Mutating a nanobody against an IclR-type helix-turn-helix protein

The target is an HTH iclR-type domain-containing protein from Thermoprotei: MDLDEDHKAILDVLSKYGELNITRIVRYTGLHFRTVTRKLKDLVVNGYVEERRYGRLRLYRIKGKPWGYEMFSP

The starting binder is a nanobody: QVQLVESGGGLVQAGGSLRLSCVVSGSIFSLSYLGWYRQAPGKQRELVAAISLSGITKYVDSVKGRFTISKDNAKKTVYLQMNSLKPEDTADYFCNLRSIFNPRSEVWGQGTQVTVSS

The predicted pose of the binder on its target:
């Protein structure tokens, strides 16, 4: 799939903070909740992001990325 | 696999400008963090500038206001515009790529030398 700017913004936030719920993704990206929900579904379905469930909580992270790894560190 | 080819280095007088380019081939360019690092003789390699997937930038303090990182997704190219160059900017400059899916596996270019004369 072609990633748009909303997909990239979500991926940037997940790469920075690791694993997040939707509320934190909305807060950090500044995107509307409905947009985040739709774009996350795209990213999960297409294998860019994995969803992990803890009861009714849904957490998201970049597929395969080690938790907490900084992308800009030397 | 993924290859990075830098160009645009050279000799320039203090106060001058250069524009570095890094062309990325066979890559997931749009899914990668891109950066410029530099290494002066006898020093460790240091981050100069980086750009995220969505265009968020980061700079080392010594180049803020003078250097600008940018990219062109269609050309798979990342740029470093270097203005107001100082002798202390003299170094070998390297392009760096990290995929969001494999951040421990960095890809480096061969480097391009920048020499700033006083």
């Amino acid at each position: 799939m072609d990633l748009d700017e909303d997909h990239k913004a979500i991926l940037d936030v997940l790469s920075k903070y690791g694993e997040l719920n939707i509320t934190r993704i909305v807060r950090y990206t500044g995107l509307h909740f409905r947009t985040v929900t739709r774009k996350l579904k795209d990213l999960v379905v297409n294998g860019y992001v994995e969803e992990r469930r803890y009861g009714r909580l849904r957490l998201y992270r970049i597929k395969g990325k080690p938790w907490g790894y900084e992308m800009f560190s030397p | 696999q993924v290859q990075l080819v830098e160009s645009g280095g050279g000799l320039v007088q203090a106060g001058g400008s250069l524009r570095l380019s890094c062309v990325v081939s066979g890559s997931i360019f749009s899914l990668s963090y891109l950066g410029w690092y530099r290494q002066a003789p006898g020093k460790q390699r240091e981050l100069v500038a980086a750009i995220s997937l969505s265009g968020i930038t980061k700079y080392v303090d010594s180049v803020k206001g003078r250097f600008t990182i940018s990219k062109d997704n269609a050309k798979k190219t990342v740029y470093l515009q270097m203005n107001s160059l100082k002798p202390e900017d003299t170094a070998d400059y390297f392009c760096n790529l990290r995929s969001i899916f494999n951040p421990r596996s960095e890809v480096w270019g061969q480097g391009t030398q920048v020499t700033v004369s006083s």

The site includes the target's helical residues K8, L11, D12 and S15, a hydrophobic patch at Y48 and I62, and the stretch from K65 to F72. The nanobody's CDR1 and CDR2 loops meet the helix around D12, while CDR3 reaches toward I62 and beyond. Numbering is sequential along each chain and follows no antibody scheme.

All structures and outcomes here are computer predictions, and none has been checked by experiment. Each trial is compared with the working design, the best so far, which stays the same unless mutations are kept.

What does S54Y do? The binder's S54, in CDR2, lies against the target's K8 and hydrogen bonds to D12 through both backbone and side chain. Result: The variant is expected to be a much weaker binder. It has no reliable placement on the target, probably because a bulky ring cannot reproduce serine's close approach to D12.

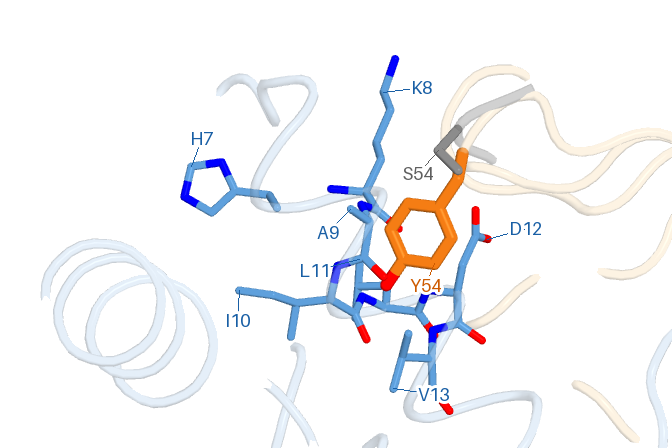
S54Y laid onto the earlier pose near K8 and D12, with the old side chain gray, the new one orange and target residues blue. Dashes in these pictures mark polar contacts in a single prediction; the text counts only contacts that most of the models share.

What about K58R, where the CDR2 lysine only grazes the target's F72? Result: Predicted binding is about the same. Arginine packs against F72 and hydrogen bonds to its backbone, but these contacts bring no clear gain.

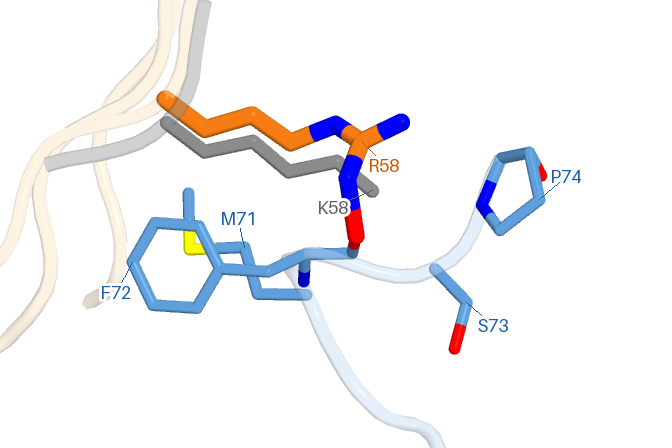
K58R beside the target's M71, F72 and S73.

How do I51L and F101W fare together? The binder's I51 brushes the target's F72, and F101, in CDR3, rests on Y48 and I62. Result: A weaker binder is expected, with an uncertain pose. Tryptophan may be too large for that patch, but either mutation could be responsible.

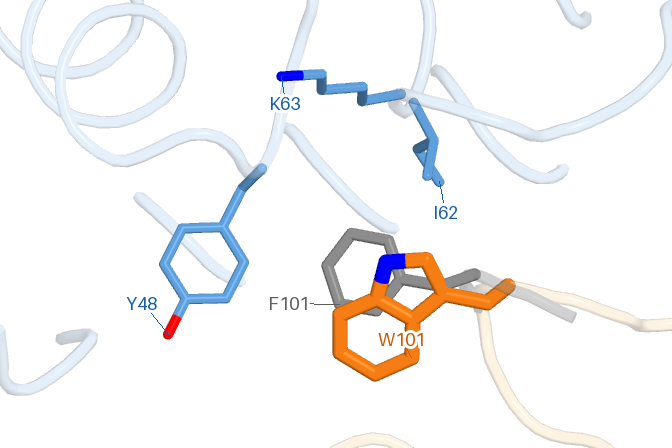
F101W with the target's Y48, I62 and K63.

What happens with Y33I and I100E? In CDR1, Y33 hydrogen bonds to the target's D12 and S15 and packs against S15, M71 and F72. In CDR3, I100 contacts L11 and I62. Result: The pair is expected to make a far weaker binder, and no dependable complex emerges. Losing the ring and putting a charge against hydrophobic residues could each be costly.

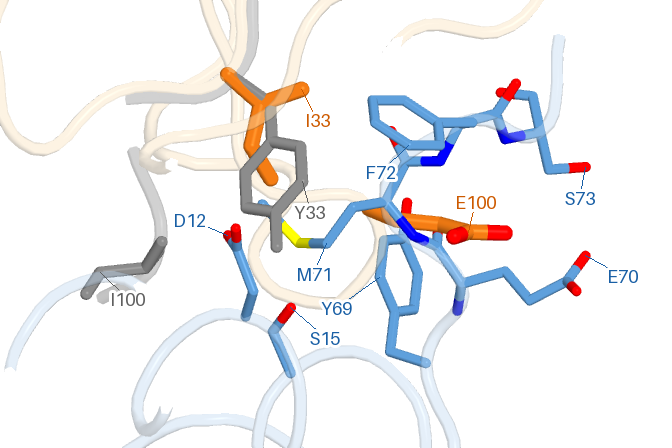
Y33I and I100E laid onto the earlier pose, with the target's D12, S15, M71 and F72.

What does I56Y bring? This CDR2 isoleucine has only glancing contact with the target's D12 and F72. Result: The design is expected to be a weaker binder. Its position on the target becomes unclear, and isoleucine's faint contacts do not explain why.

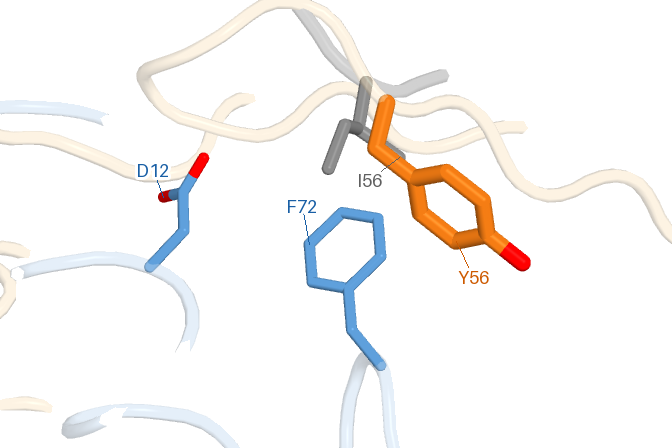
I56Y near the target's D12 and F72.

What about Y33F with R104H? Y33 hydrogen bonds to the target's D12 and S15, while R104, in CDR3, has no lasting contact. Result: Expected binding hardly changes. F33 gives up the hydrogen bonds and packs on S15, W67 and M71, H104 stays free, and the binder's S54 gains contact with A9. The ring at 33 may matter more than its hydroxyl, though the second mutation clouds the comparison.

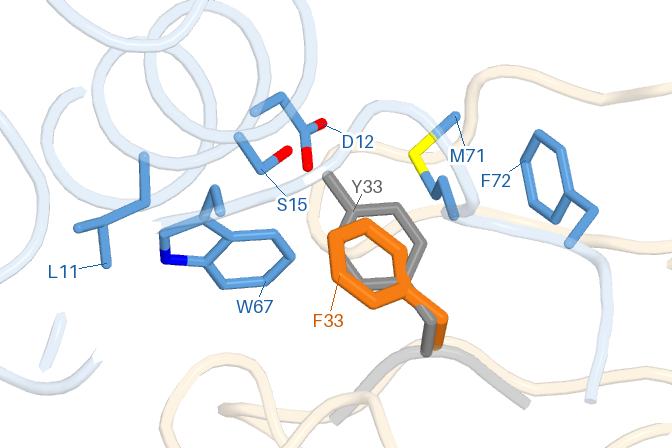
Y33F among the target's D12, S15, W67 and M71.

What follows from I51W, at the CDR2 residue that skims the target's F72? Result: This is expected to be a much weaker binder, without a trustworthy pose. So light a contact cannot account for the loss. Position 51 usually faces into a nanobody's core, where tryptophan might distort CDR2.

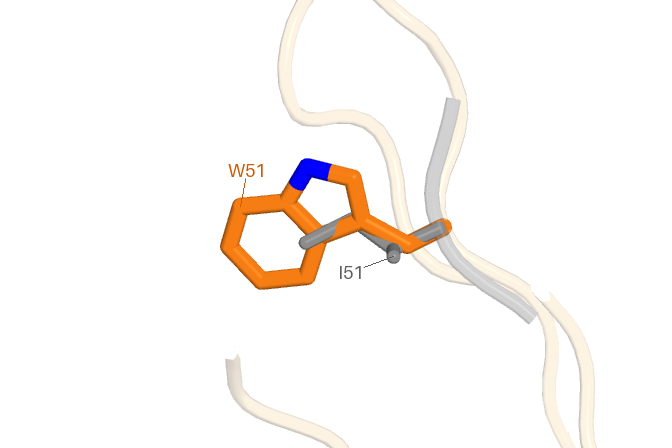
I51W, with no target residue close enough to draw.

How does I100Y fare, replacing the isoleucine that sits on the target's L11 and I62? Result: The prediction is for a weaker binder, whose placement is in doubt. A flat ring with a polar tip may fit these aliphatic side chains less well than isoleucine does.

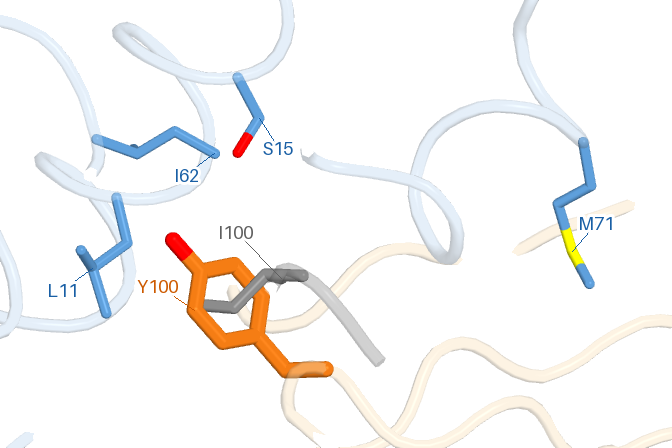
I100Y with the target's L11, I62 and M71.

What does S52D do? The binder's S52, in CDR2, hydrogen bonds to the target's D12. Result: A far weaker binder is expected, and the model cannot settle on a complex. Aspartate probably replaces a hydrogen bond donor with a charge that repels D12.

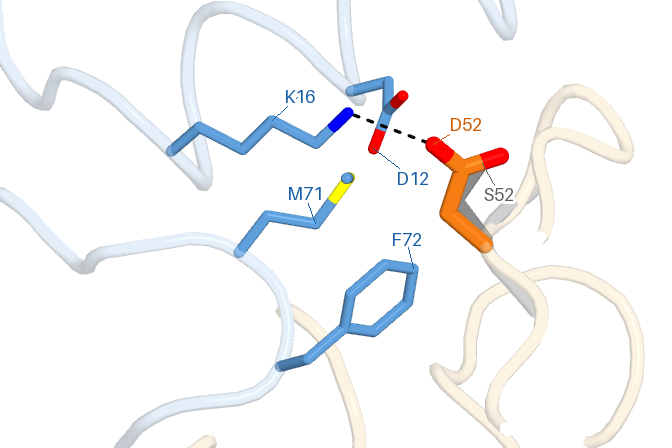
S52D near the target's D12, K16 and F72.

And I100W, again at the contact with the target's L11 and I62? Result: The variant is expected to be a much weaker binder, with no convincing pose. Tryptophan fares worse than tyrosine did, which suggests that room here is limited.

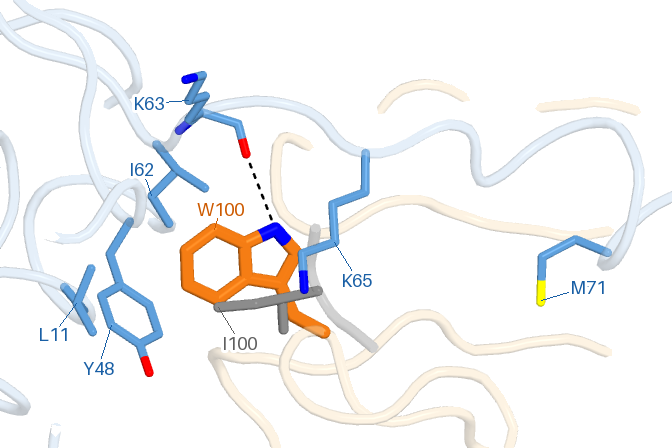
I100W among the target's L11, Y48, I62 and M71.

What about S54N, which exchanges the serine touching the target's K8 and bonding to D12 for another polar residue? Result: It is expected to be a far weaker binder and is not placed reliably. Asparagine can donate hydrogen bonds, but its larger amide probably cannot match serine's geometry.

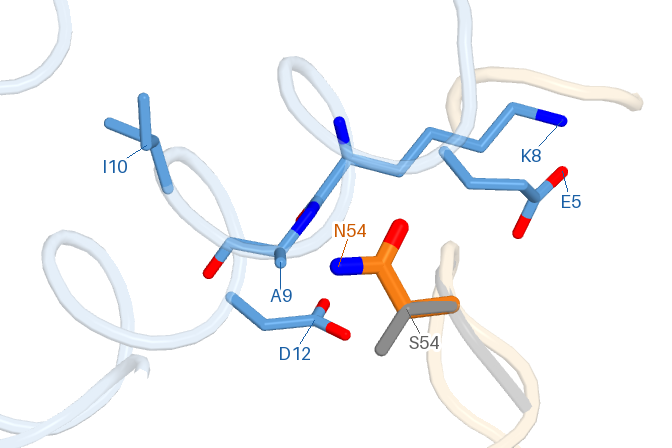
S54N laid onto the earlier pose, near the target's K8, A9 and D12.

What happens with L53E? This CDR2 leucine packs against the target's K8 and L11, and its backbone hydrogen bonds to D12. Result: Expect a much weaker binder, with its pose unresolved. Although K8 is positive, leucine probably uses the hydrocarbon part of that side chain, and glutamate would bring negative charge close to L11 and D12.

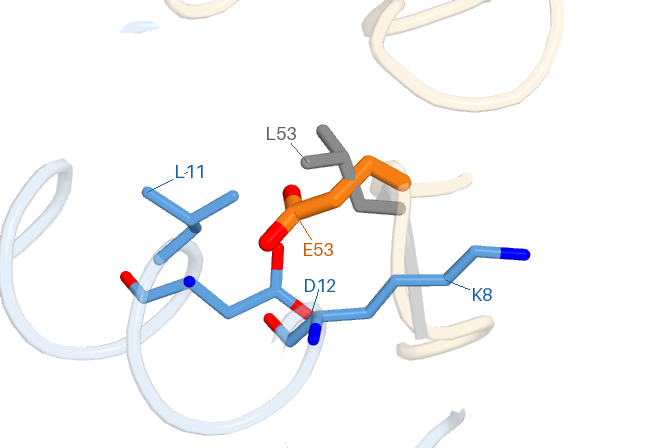
L53E laid onto the earlier pose, with the target's K8, L11 and D12.

How does S30G fare, where the CDR1 serine just brushes the target's K8? Result: Binding is expected to be essentially unchanged. Glycine makes no stable contact, and the binder's Y33 loses its hydrogen bond to S15. Neither interaction seems essential.

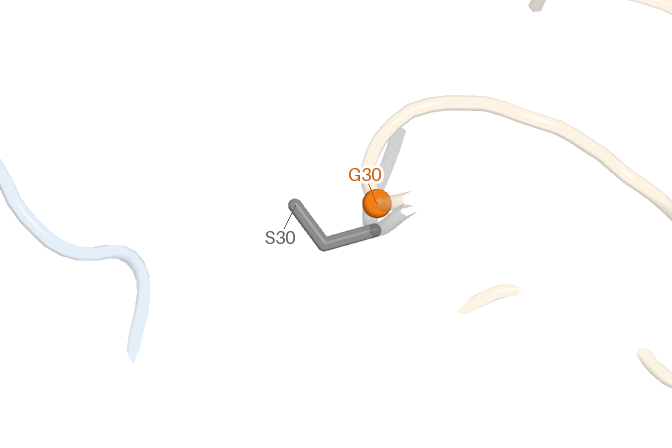
S30G, with no target residue near enough to show.

What does L53V do to the leucine's contact with the target's K8 and L11? Result: The design is expected to be a weaker binder, and its docking is uncertain. Valine does less harm than glutamate, plausibly because it stays hydrophobic, but it may be too short to fill the space.

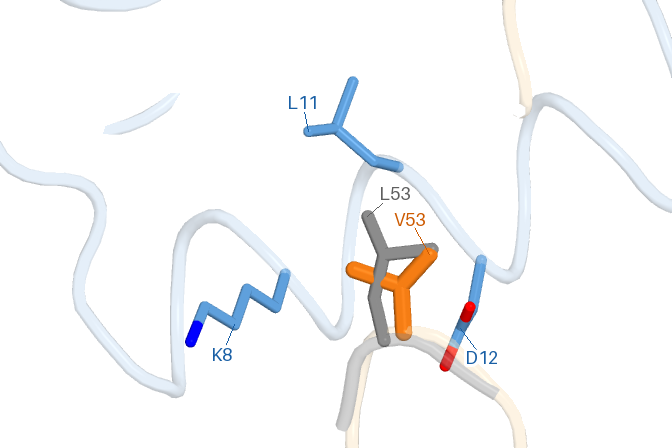
L53V with the target's K8, L11 and D12.

What about R104G with S105V? Neither CDR3 residue is in regular contact with the target. Result: The pair is expected to give a stronger binder, and both mutations enter the working design. Each new residue only grazes the target's W67, but the binder's Y33 now packs on G68 and Y69, and framework residue L47 on M71. A change in CDR3 shape may let this stretch of target settle differently. Neither mutation can be credited alone.

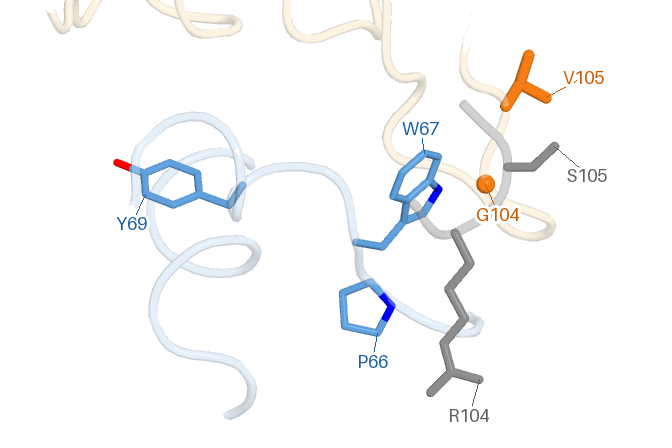
R104G and S105V near the target's P66, W67 and Y69.

How does S54E fare? The serine now packs on the target's K8 and A9 and still bonds twice to D12. Result: A much weaker binder is expected, with no reliable pose. Glutamate, like tyrosine and asparagine, probably outgrows the spot, and its charge may also repel D12.

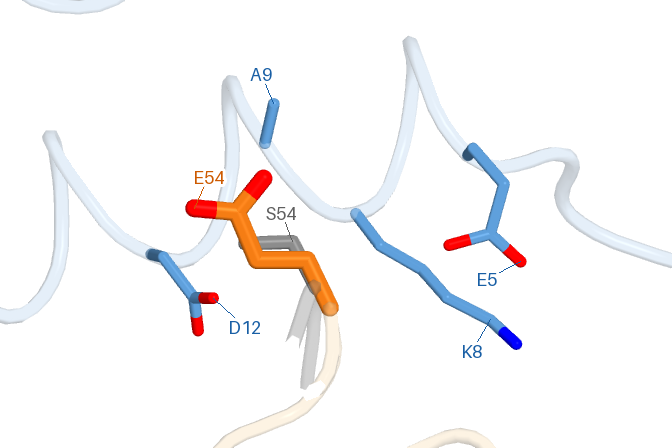
S54E near the target's E5, K8, A9 and D12.

What does P103Y do? In the current working design, this CDR3 proline makes only light contact with the target's W67. Result: A stronger binder is expected, and the mutation is kept. Tyrosine packs against K65 and W67, while the binder's I100 gains contact with I62 and a backbone-to-backbone hydrogen bond with W67. The ring probably covers more surface, and removing proline may let the loop adjust.

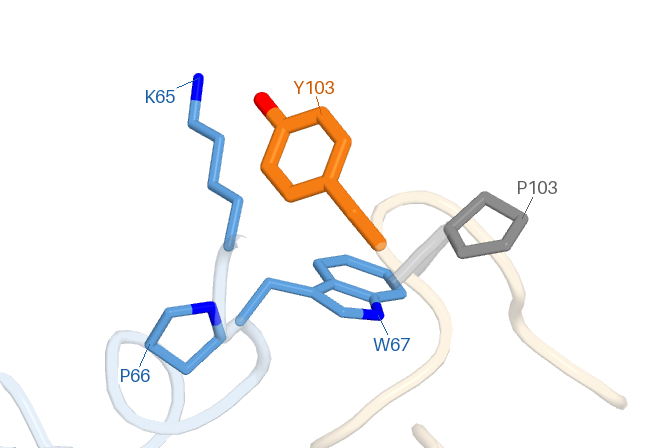
P103Y beside the target's K65, P66 and W67.

What follows from S30P with S54H? S30 skims the target's K8, while S54 touches K8 and A9 and bonds twice to D12. Result: The pair is expected to be a far weaker binder. P30 has no lasting contact. H54 packs on E5, K8 and A9 and bonds to E5's backbone, but keeps only its backbone bond to D12. The binder's L53 stops packing on D12, and R98 on G68. Losing serine's hydroxyl is a likely cause, though proline may contribute.

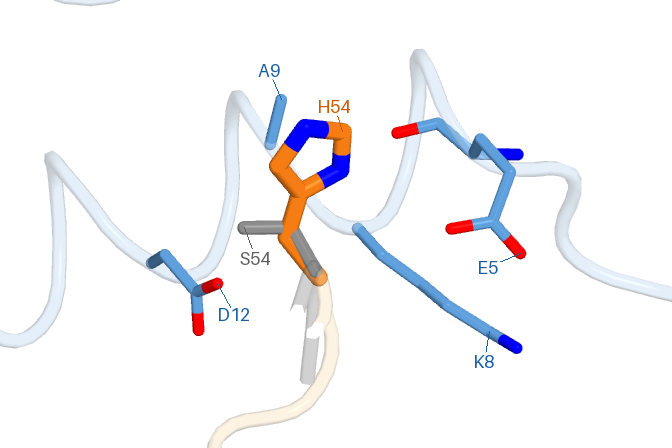
S54H with the target's E5, K8, A9 and D12.

What does S99N do? This CDR3 serine hydrogen bonds through its backbone to the target's W67. Result: The variant is expected to be a stronger binder and becomes the working design. Asparagine loses that bond and only brushes W67, and the binder's E106 stops packing there. However, I100 gains contact with P66, Y103 hydrogen bonds to K65, and V105's backbone bonds to W67. The benefit seems indirect, perhaps through a reshaped loop.

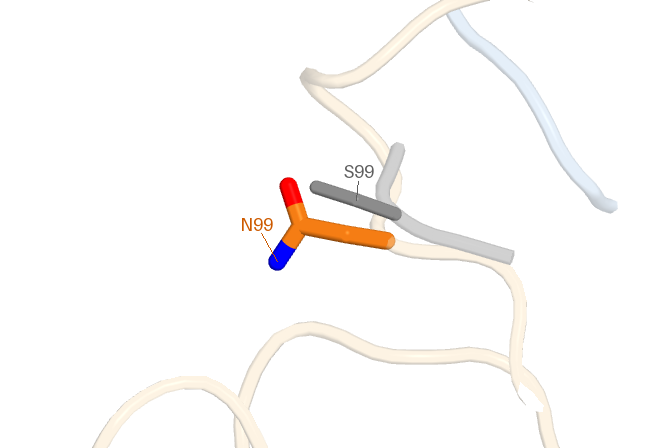
S99N, with no target residue close enough to draw.

The best design carries S99N, P103Y, R104G and S105V. It has a confidently modelled interface and is expected to be a much stronger binder than the start: QVQLVESGGGLVQAGGSLRLSCVVSGSIFSLSYLGWYRQAPGKQRELVAAISLSGITKYVDSVKGRFTISKDNAKKTVYLQMNSLKPEDTADYFCNLRNIFNYGVEVWGQGTQVTVSS

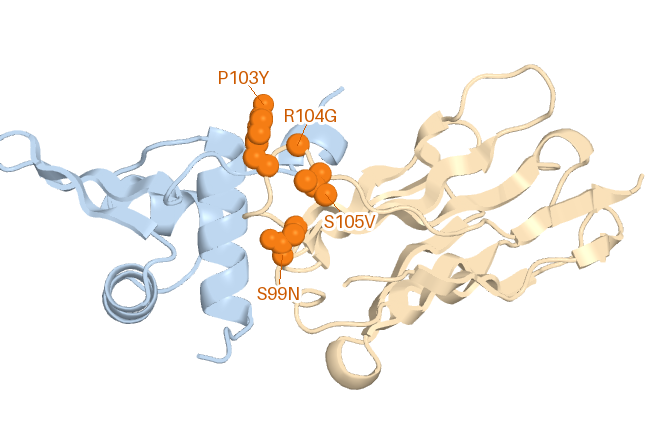
The final complex, with the target pale blue, the binder pale orange and the changed side chains as orange spheres.

Against this target, the predictions favor small hydrogen bond donors facing D12, namely the binder's S52 and S54, with leucine at 53 against K8 and L11. They favor isoleucine at 100 and appear to suit an aromatic ring at 33 and phenylalanine at 101, over Y48 and I62. The predicted gains all come from CDR3 along the target's K65 to W67, with tyrosine at 103, asparagine at 99 and the G104 and V105 pair. They argue against acidic residues near D12, anything larger than serine at 54, and bulky rings at 51, 56 or 100.